# Side chains at the interface: a minibinder for Anopheles AGAP002905-PA

Target, AGAP002905-PA from Anopheles: MKLSSAVLYFALLATAMVCRVQAGSAEELEQAKEMLRGLAAECKTKEGATDEDVEGFVNDKMPESRTQKCLAGCMQEQFGVSNGKAFQEDGFIEIAKMLMKGDETKIELAKEIAADCKAVANDDRCELAVDIMNCLKESAEKHGIELKH

Starting minibinder, 93 residues: MSRFNKNLAFMMVLQLIRQGRADELIKEIRKEMKKAGVSEIGEELAEEVQKAKNNPNAKEGEKELREWYKEKMKDNDEAAEVLMKVGLKLMKR

Predicted structure:
């Protein structure tokens, strides 16, 4: 039960981490990573990121360089989780509903996590991305959800 | 093809529509779905993308497309795999 709940928090913190938890086979995991690379292509160009930066994002590495942080921020904005200044509860919940279709327990957990992080804001959109990732990770762990690489 | 991966493929569709590339997406869906032998659902999908593109309320159009996708594509692994390949091809351009 704990591992299936981890699926909820992935679109943002750990998109690759969700893919690892949800994928039933190595082939399905690689398909998911390919789609994430495709979804990141616009942000890669906008933020001047390298292929290595995108691979880190896809493999759920915490961003370290400024470009990696800005890539994560662009992705959060693309998914509606960030508006560039603050975490967007409604956007996060909508992504969870889209990915976890029909699982009301996971959607309710997503709402609790969103509430825990509702105050996360930073004028620096790239540092905000890390703040959001950290808050979502901490909140998920509080609810008994272990996020692994 | 897992349900999660079908949902990711749908997110690529939404991104392409939001980028103003719906016509390009429709054209490629029709071509590749016919080539793969799934032209009936390919034409339905193309029509639903066109409806979403033409909806003056973008959010409502996307919601209606999502509801159609969830109903029609949940048990159609063949069509979902073709759509994934279409999305990946277009996003590399």
């Amino acid at each position: 039960m704990k591992l299936s709940s981890a699926v909820l928090y992935f679109a943002l913190l750990a998109t690759a981490m969700v893919c690892r938890v949800q994928a039933g086979s190595a082939e399905e995991l690689e398909q998911a990573k390919e789609m994430l690379r495709g979804l990141a292509a616009e942000c890669k160009t906008k933020e001047g990121a390298t292929d290595e930066d995108v691979e880190g994002f896809v493999n759920d590495k915490m961003p370290e360089s400024r470009t990696q942080k800005c890539l994560a921020g662009c992705m959060q904005e693309q998914f509606g989780v960030s508006n560039g200044k603050a975490f967007q509860e409604d956007g996060f919940i909508e992504i969870a509903k889209m990915l976890m279709k029909g699982d009301e327990t996971k959607i309710e957990l997503a709402k609790e996590i969103a509430a825990d992080c509702k105050a996360v804001a930073n004028d620096d959109r790239c540092e905000l991305a890390v703040d959001i990732m950290n808050c979502l990770k901490e909140s998920a762990e509080k609810h008994g959800i272990e996020l692994k690489h | 093809m897992s349900r999660f991966n079908k949902n990711l493929a749908f997110m690529m569709v939404l991104q392409l529509i939001r980028q103003g590339r719906a016509d390009e997406l429709i054209k490629e869906i029709r071509k590749e779905m016919k080539k793969a032998g799934v032209s009936e659902i390919g034409e339905e999908l193309a029509e639903e993308v066109q409806k979403a593109k033409n909806n003056p309320n973008a959010k409502e159009g996307e919601k209606e497309l999502r509801e159609w996708y969830k109903e029609k594509m949940k048990d159609n692994d063949e069509a979902a795999e073709v759509l994934m390949k279409v999305g990946l091809k277009l996003m590399k351009r």

The site is mostly helical. Target residues A32, M35, L36, L39, F79, I95, M98 and L99 provide a nonpolar surface, accompanied by polar E28, Q31, E34, E42, Q78, E94 and K101. The binder lays helix 1 across this surface, with further contacts from helices 4 and 5.

Every structure and binding effect here is a computational prediction, with no experimental measurement behind it. Each design is compared with the reference, the best design so far, which is initially the starting sequence.

## 1. A9I and M33L

What happens when the binder takes A9I in helix 1 and M33L in helix 2?

Prediction: The modelled interaction gets weaker. Binder A9 only grazes target M35, whereas I9 rests against it, but binder N5 loses contact with target A32. Position 33 has no lasting target contact as either residue. The larger side chain at 9 may disturb nearby packing, though the two substitutions cannot be judged separately.

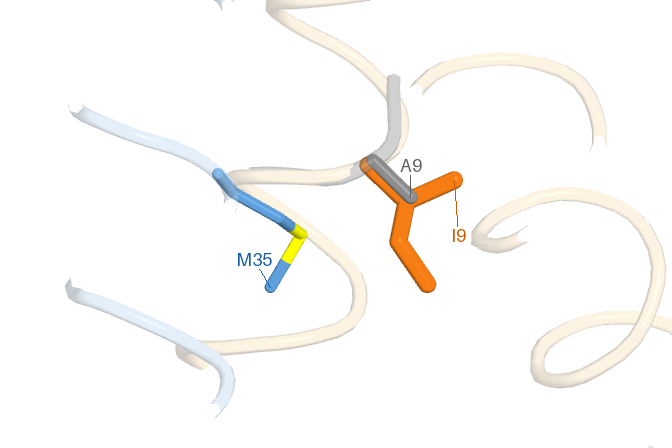
Binder substitution A9I beside target M35, with the old side chain gray, the new one orange and target residues blue. Only one of the repeated predictions is pictured each time, with dashes for its possible hydrogen bonds; only those that persist from model to model count as bonds in the text.

## 2. R18H

How does histidine compare with arginine at position 18 of binder helix 1?

Prediction: R18H comes out behind. The arginine just brushes target Q78, and the shorter histidine makes no persistent contact. Reach may matter here, although so faint a contact explains little.

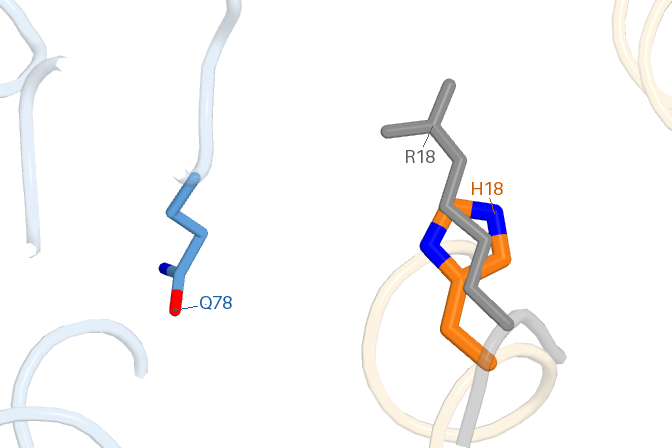
Binder substitution R18H with target Q78.

## 3. N7Q

What does N7Q, which lengthens an amide side chain in helix 1, do to the interface?

Prediction: It is expected to help. Binder N7 hydrogen-bonds to the backbone of target M98 and L99 and touches L99. Q7 gives up those bonds and lies against both residues. Binder F4 also gains target A32, and binder L8 gains target L36 and F79, while the binder's N5 loses its bond to target Q31 and its M11 leaves target M98.

Better nonpolar packing along the helix plausibly outweighs the lost bonds. N7Q is carried into the reference.

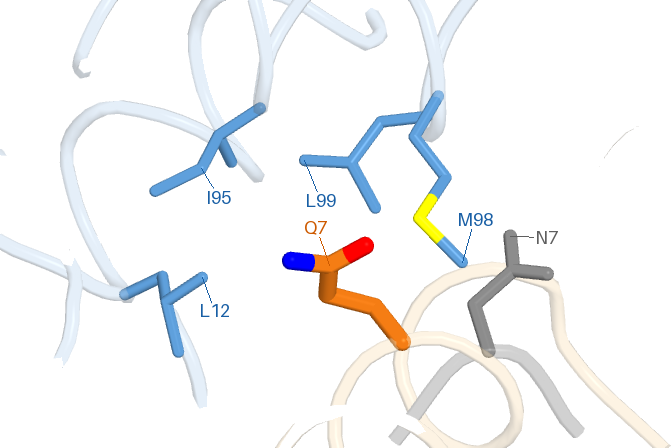
Binder substitution N7Q among target L12, I95, M98 and L99.

## 4. N5V and E71R

What follows from combining N5V in helix 1 with the charge reversal E71R in helix 4?

Prediction: The design is much less likely to bind, by the model. Binder N5 bonds to the backbone of target E28 and contacts A32 and M35, of which valine keeps only M35. Binder E71 forms a salt bridge with target K101, which the positively charged arginine cannot replace.

Binder S2 gains a bond to target E28, but binder R3 loses its bond to the target K101 backbone, and binder K92 its salt bridge with target E34. Either substitution could be responsible.

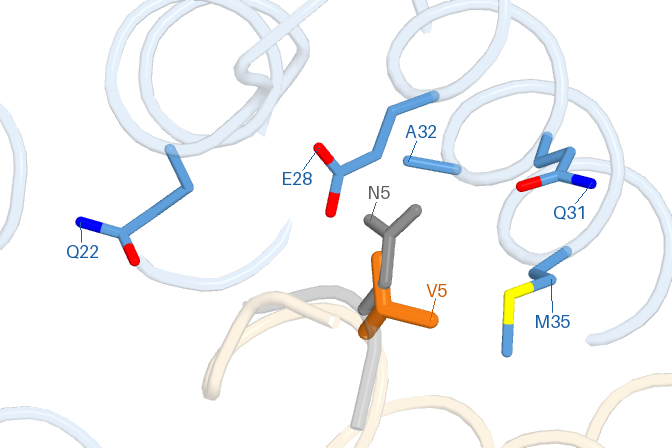
Binder substitution N5V near target E28, Q31, A32 and M35.

## 5. Q15F and R18N

How does helix 1 respond to Q15F together with R18N?

Prediction: The pair is expected to hurt badly, and the model cannot place the binder with confidence. In the reference, binder Q15 touches target L39 and bonds to its backbone and to Q78, while binder R18 bonds to the target Q78 backbone. Phenylalanine cannot make such side-chain bonds, and asparagine has less reach than arginine. Both are plausible causes, but there is no reliable structure to inspect.

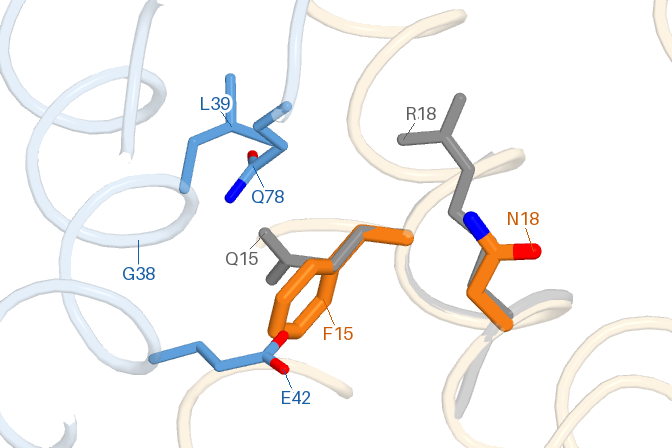
The Q15F and R18N variant laid onto the earlier design's pose, with target G38, L39, E42 and Q78.

## 6. F4L

What changes when F4L replaces an aromatic ring near the start of helix 1?

Prediction: The modelled interaction stays about as strong. Binder F4 contacts target L12, V18, Q22 and A32. Leucine keeps Q22 and meets L13 and C19 instead of the others, while binder S2 picks up target A23. This region seems to accommodate either hydrophobic shape. The reference keeps F4.

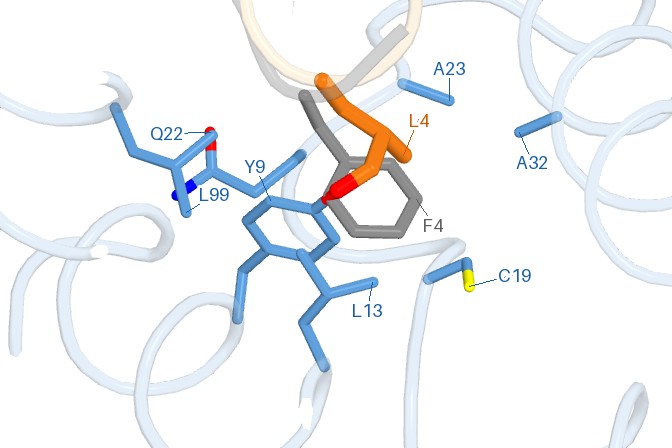
Binder substitution F4L with target residues including L13, C19, Q22 and A32.

## 7. L88A

What is the effect of L88A in binder helix 5?

Prediction: The design falls far behind. Binder L88 sits against target E34 and M35, and alanine maintains contact with neither. Since this is the only substitution, the leucine's nonpolar bulk appears to be an important support for the interface.

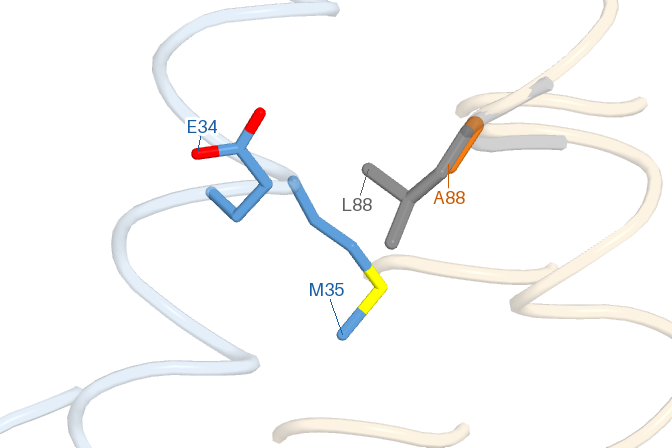
Binder substitution L88A opposite target E34 and M35.

## 8. M11L

How does M11L, an exchange of similarly sized hydrophobic residues in helix 1, fare?

Prediction: It is predicted to impair binding severely. Both side chains touch target L39 and F79, so their immediate partners do not explain the result. Elsewhere, binder F10 leaves target M98 and binder R18 loses its bond to the target Q78 backbone, although binder E67 also moves away from like-charged target E94. Branched leucine may seat the helix less well than flexible methionine.

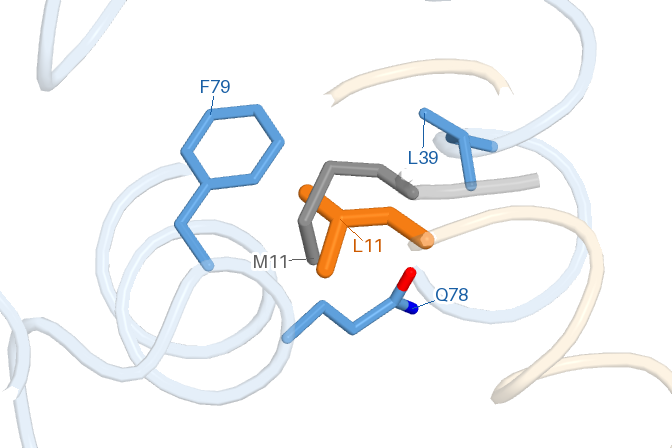
Binder substitution M11L with target L39, Q78 and F79.

## 9. M91V

What does the shorter, branched side chain of M91V do in helix 5?

Prediction: The modelled interaction gets much weaker. Binder M91 covers target G38. Valine contacts both G38 and L39, but the binder settles in a different position. Its N5 loses the target E28 backbone, A32 and M35, while its S2 and F4 gain target E28, and F4 also meets target A23.

Glycine has no side chain, so a long methionine may fill the space above it in a way valine cannot. An added local contact need not mean a better overall fit.

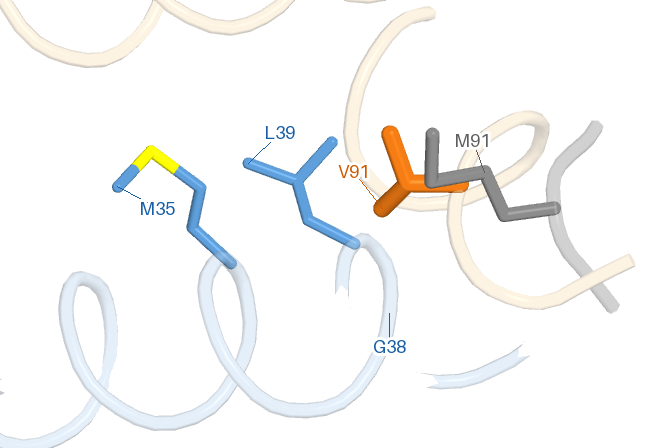
Binder substitution M91V near target M35, G38 and L39.

## 10. Q7F and K70L

What happens with Q7F in helix 1 and K70L in helix 4, both facing target M98?

Prediction: The design comes out ahead. Binder F7 keeps the glutamine's contacts with target M98 and L99 and extends to I95. Binder L70 touches target M98 and K101, as the lysine does, without bringing a positive charge near K101.

Binder Q15 trades its bonds to target L39 and Q78 for one to E42, while resting against Q78. Binder R66 gains contact with target E94, and binder E67 moves away from that like charge. Nonpolar side chains plausibly suit this patch, but neither substitution can take sole credit. Both join the reference.

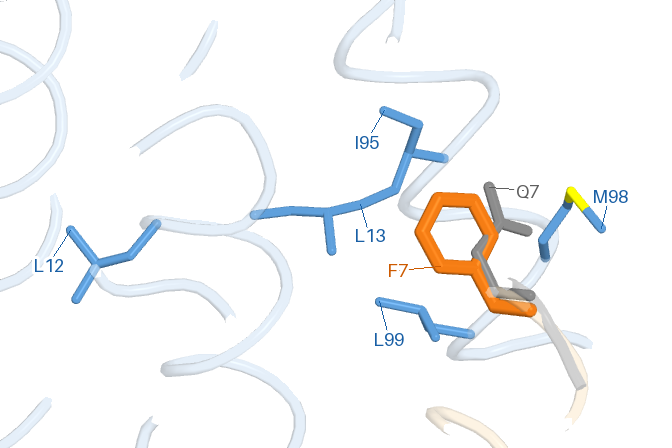
Binder substitution Q7F among target residues including I95, M98 and L99.

## 11. N5I

How does isoleucine perform at binder position 5, with N5I made alone?

Prediction: Binding is expected to be essentially unchanged. Isoleucine gives up the hydrogen bond to the target E28 backbone, keeps A32 and M35, and adds Q31. Packing may compensate for the bond. This casts suspicion on E71R in design 4, although valine is smaller than isoleucine and the reference has since changed. N5 stays.

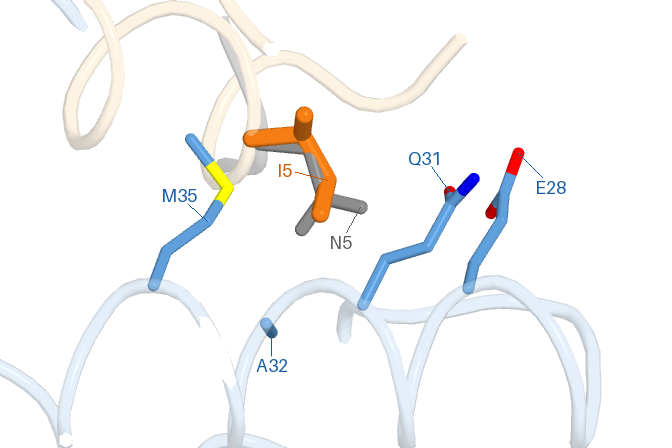
Binder substitution N5I with target E28, Q31, A32 and M35.

## 12. F7Y

What does the hydroxyl group of F7Y contribute in helix 1?

Prediction: The two designs finish about level. Tyrosine retains target I95, M98 and L99 and also reaches F79, with no evident benefit. The shared aromatic ring probably supplies the useful packing. The reference retains F7.

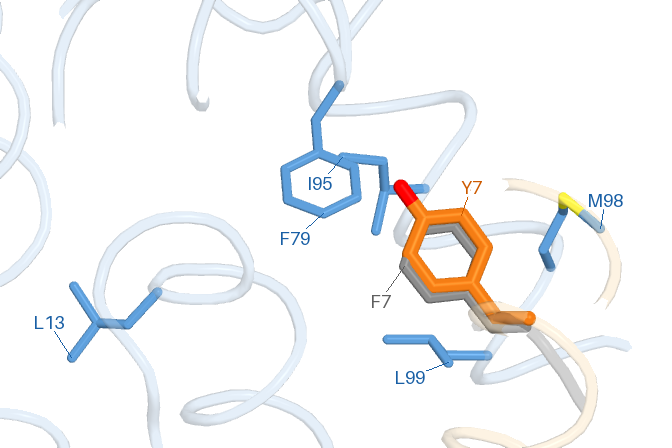
Binder substitution F7Y beside target F79, I95, M98 and L99.

## 13. R3N and M84K

What results from R3N in helix 1 with M84K in helix 5?

Prediction: The design is about as likely to bind, by the model. Binder R3 bonds to the backbone of target L99 and K101, whereas N3 bonds only to L99 and lies against it. Binder K84 preserves the methionine's contacts with target Q31 and M35 and adds a hydrogen bond to Q31. Lysine's hydrocarbon stem may stand in for methionine, though opposing effects could also cancel. Neither substitution is kept.

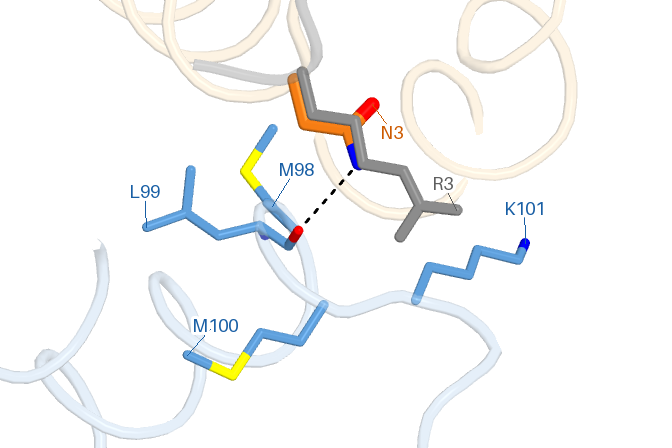
Binder substitution R3N near target L99, M100 and K101.

## 14. Q19N

How does shortening the amide with Q19N affect this end of helix 1?

Prediction: No real change in binding is expected. Either amide hydrogen-bonds to target E42. Binder Q15 rearranges, giving up target E42 and Q78 for a bond to the L39 backbone. These polar groups seem to have comparable alternative arrangements. Q19 remains in the reference.

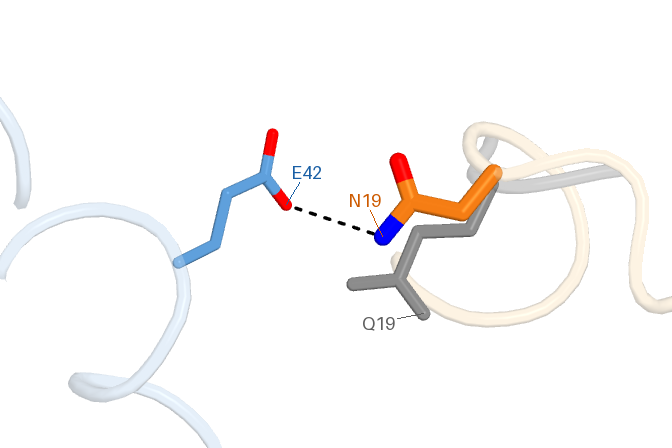
Binder substitution Q19N with target E42.

## 15. R3N and L70V

What if R3N is paired with L70V in helix 4?

Prediction: The modelled interaction holds roughly steady. Binder N3 again keeps the bond to target L99 and loses that to K101. Valine at 70 still touches target M98 and K101, suggesting that a smaller hydrophobic residue suffices. Binder Q15 switches from target E42 back to bonds with the L39 backbone and Q78. The reference is unchanged.

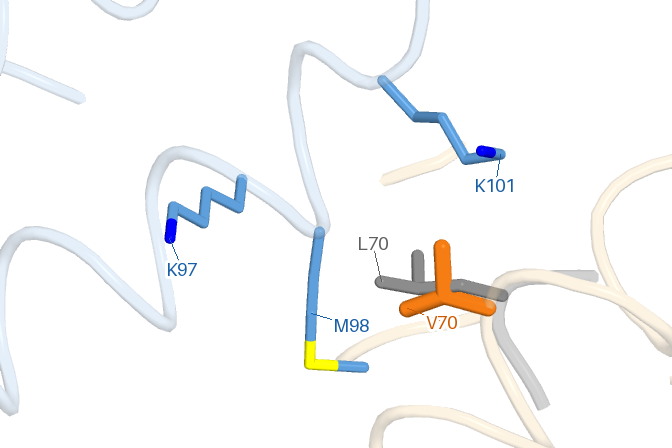
Binder substitution L70V with target K97, M98 and K101.

## 16. A9P and R18M

How does helix 1 fare with A9P and R18M?

Prediction: The pair is predicted to impair binding greatly, and no dependable bound arrangement emerges. Binder A9 has only a glancing contact with target M35, but proline lacks a backbone NH and tends to disrupt helices. Methionine at 18 cannot reproduce the arginine's bond to the target Q78 backbone. Either change, or both, could account for the loss.

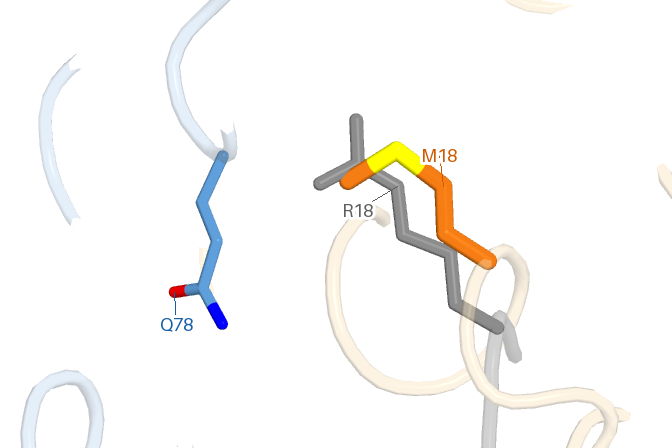
Binder substitution R18M beside target Q78.

## The best design and what the target wants

Design 10 is the overall best, far ahead of the start in the prediction and with a confidently modelled interface. Its net substitutions are N7F, reached through glutamine, and K70L.

Final sequence: MSRFNKFLAFMMVLQLIRQGRADELIKEIRKEMKKAGVSEIGEELAEEVQKAKNNPNAKEGEKELREWYLEKMKDNDEAAEVLMKVGLKLMKR

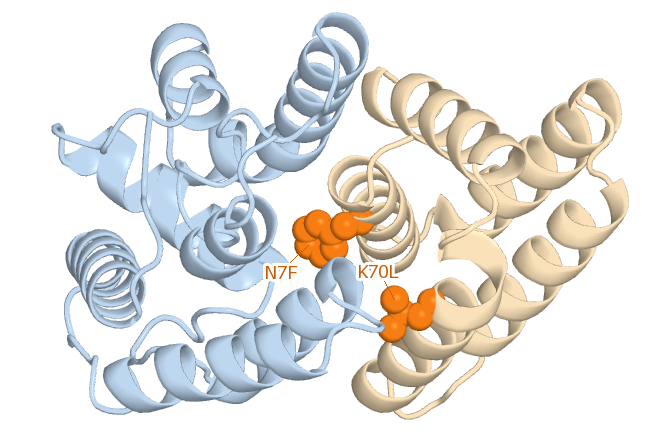
The final complex, with the target pale blue, the binder pale orange and side chains that differ from the start as orange spheres.

The predictions favor a nonpolar core with well-matched shapes. The clearest requirements are binder M11 against target L39 and F79, binder L88 against target E34 and M35, and binder M91 over target G38. Binder L8 and M12 also line this core, although neither is varied here. At the patch around target M98, the favored combination is phenylalanine or tyrosine at binder position 7 with a small or medium hydrophobic residue at 70.

Around the core, the predictions favor keeping binder R18 for its reach to target Q78. Binder Q15, near target L39, E42 and Q78, and binder E71, opposite target K101, also look worth keeping, though that evidence comes from paired substitutions. Binder positions 3, 4, 5, 19 and 84 accept certain alternatives without predicted gain.

The changes to avoid are branching at binder position 11 and shortening at 18, 88 or 91. Less certainly, the predictions also argue against an aromatic ring at 15, a positive charge at 71, and isoleucine or proline at 9.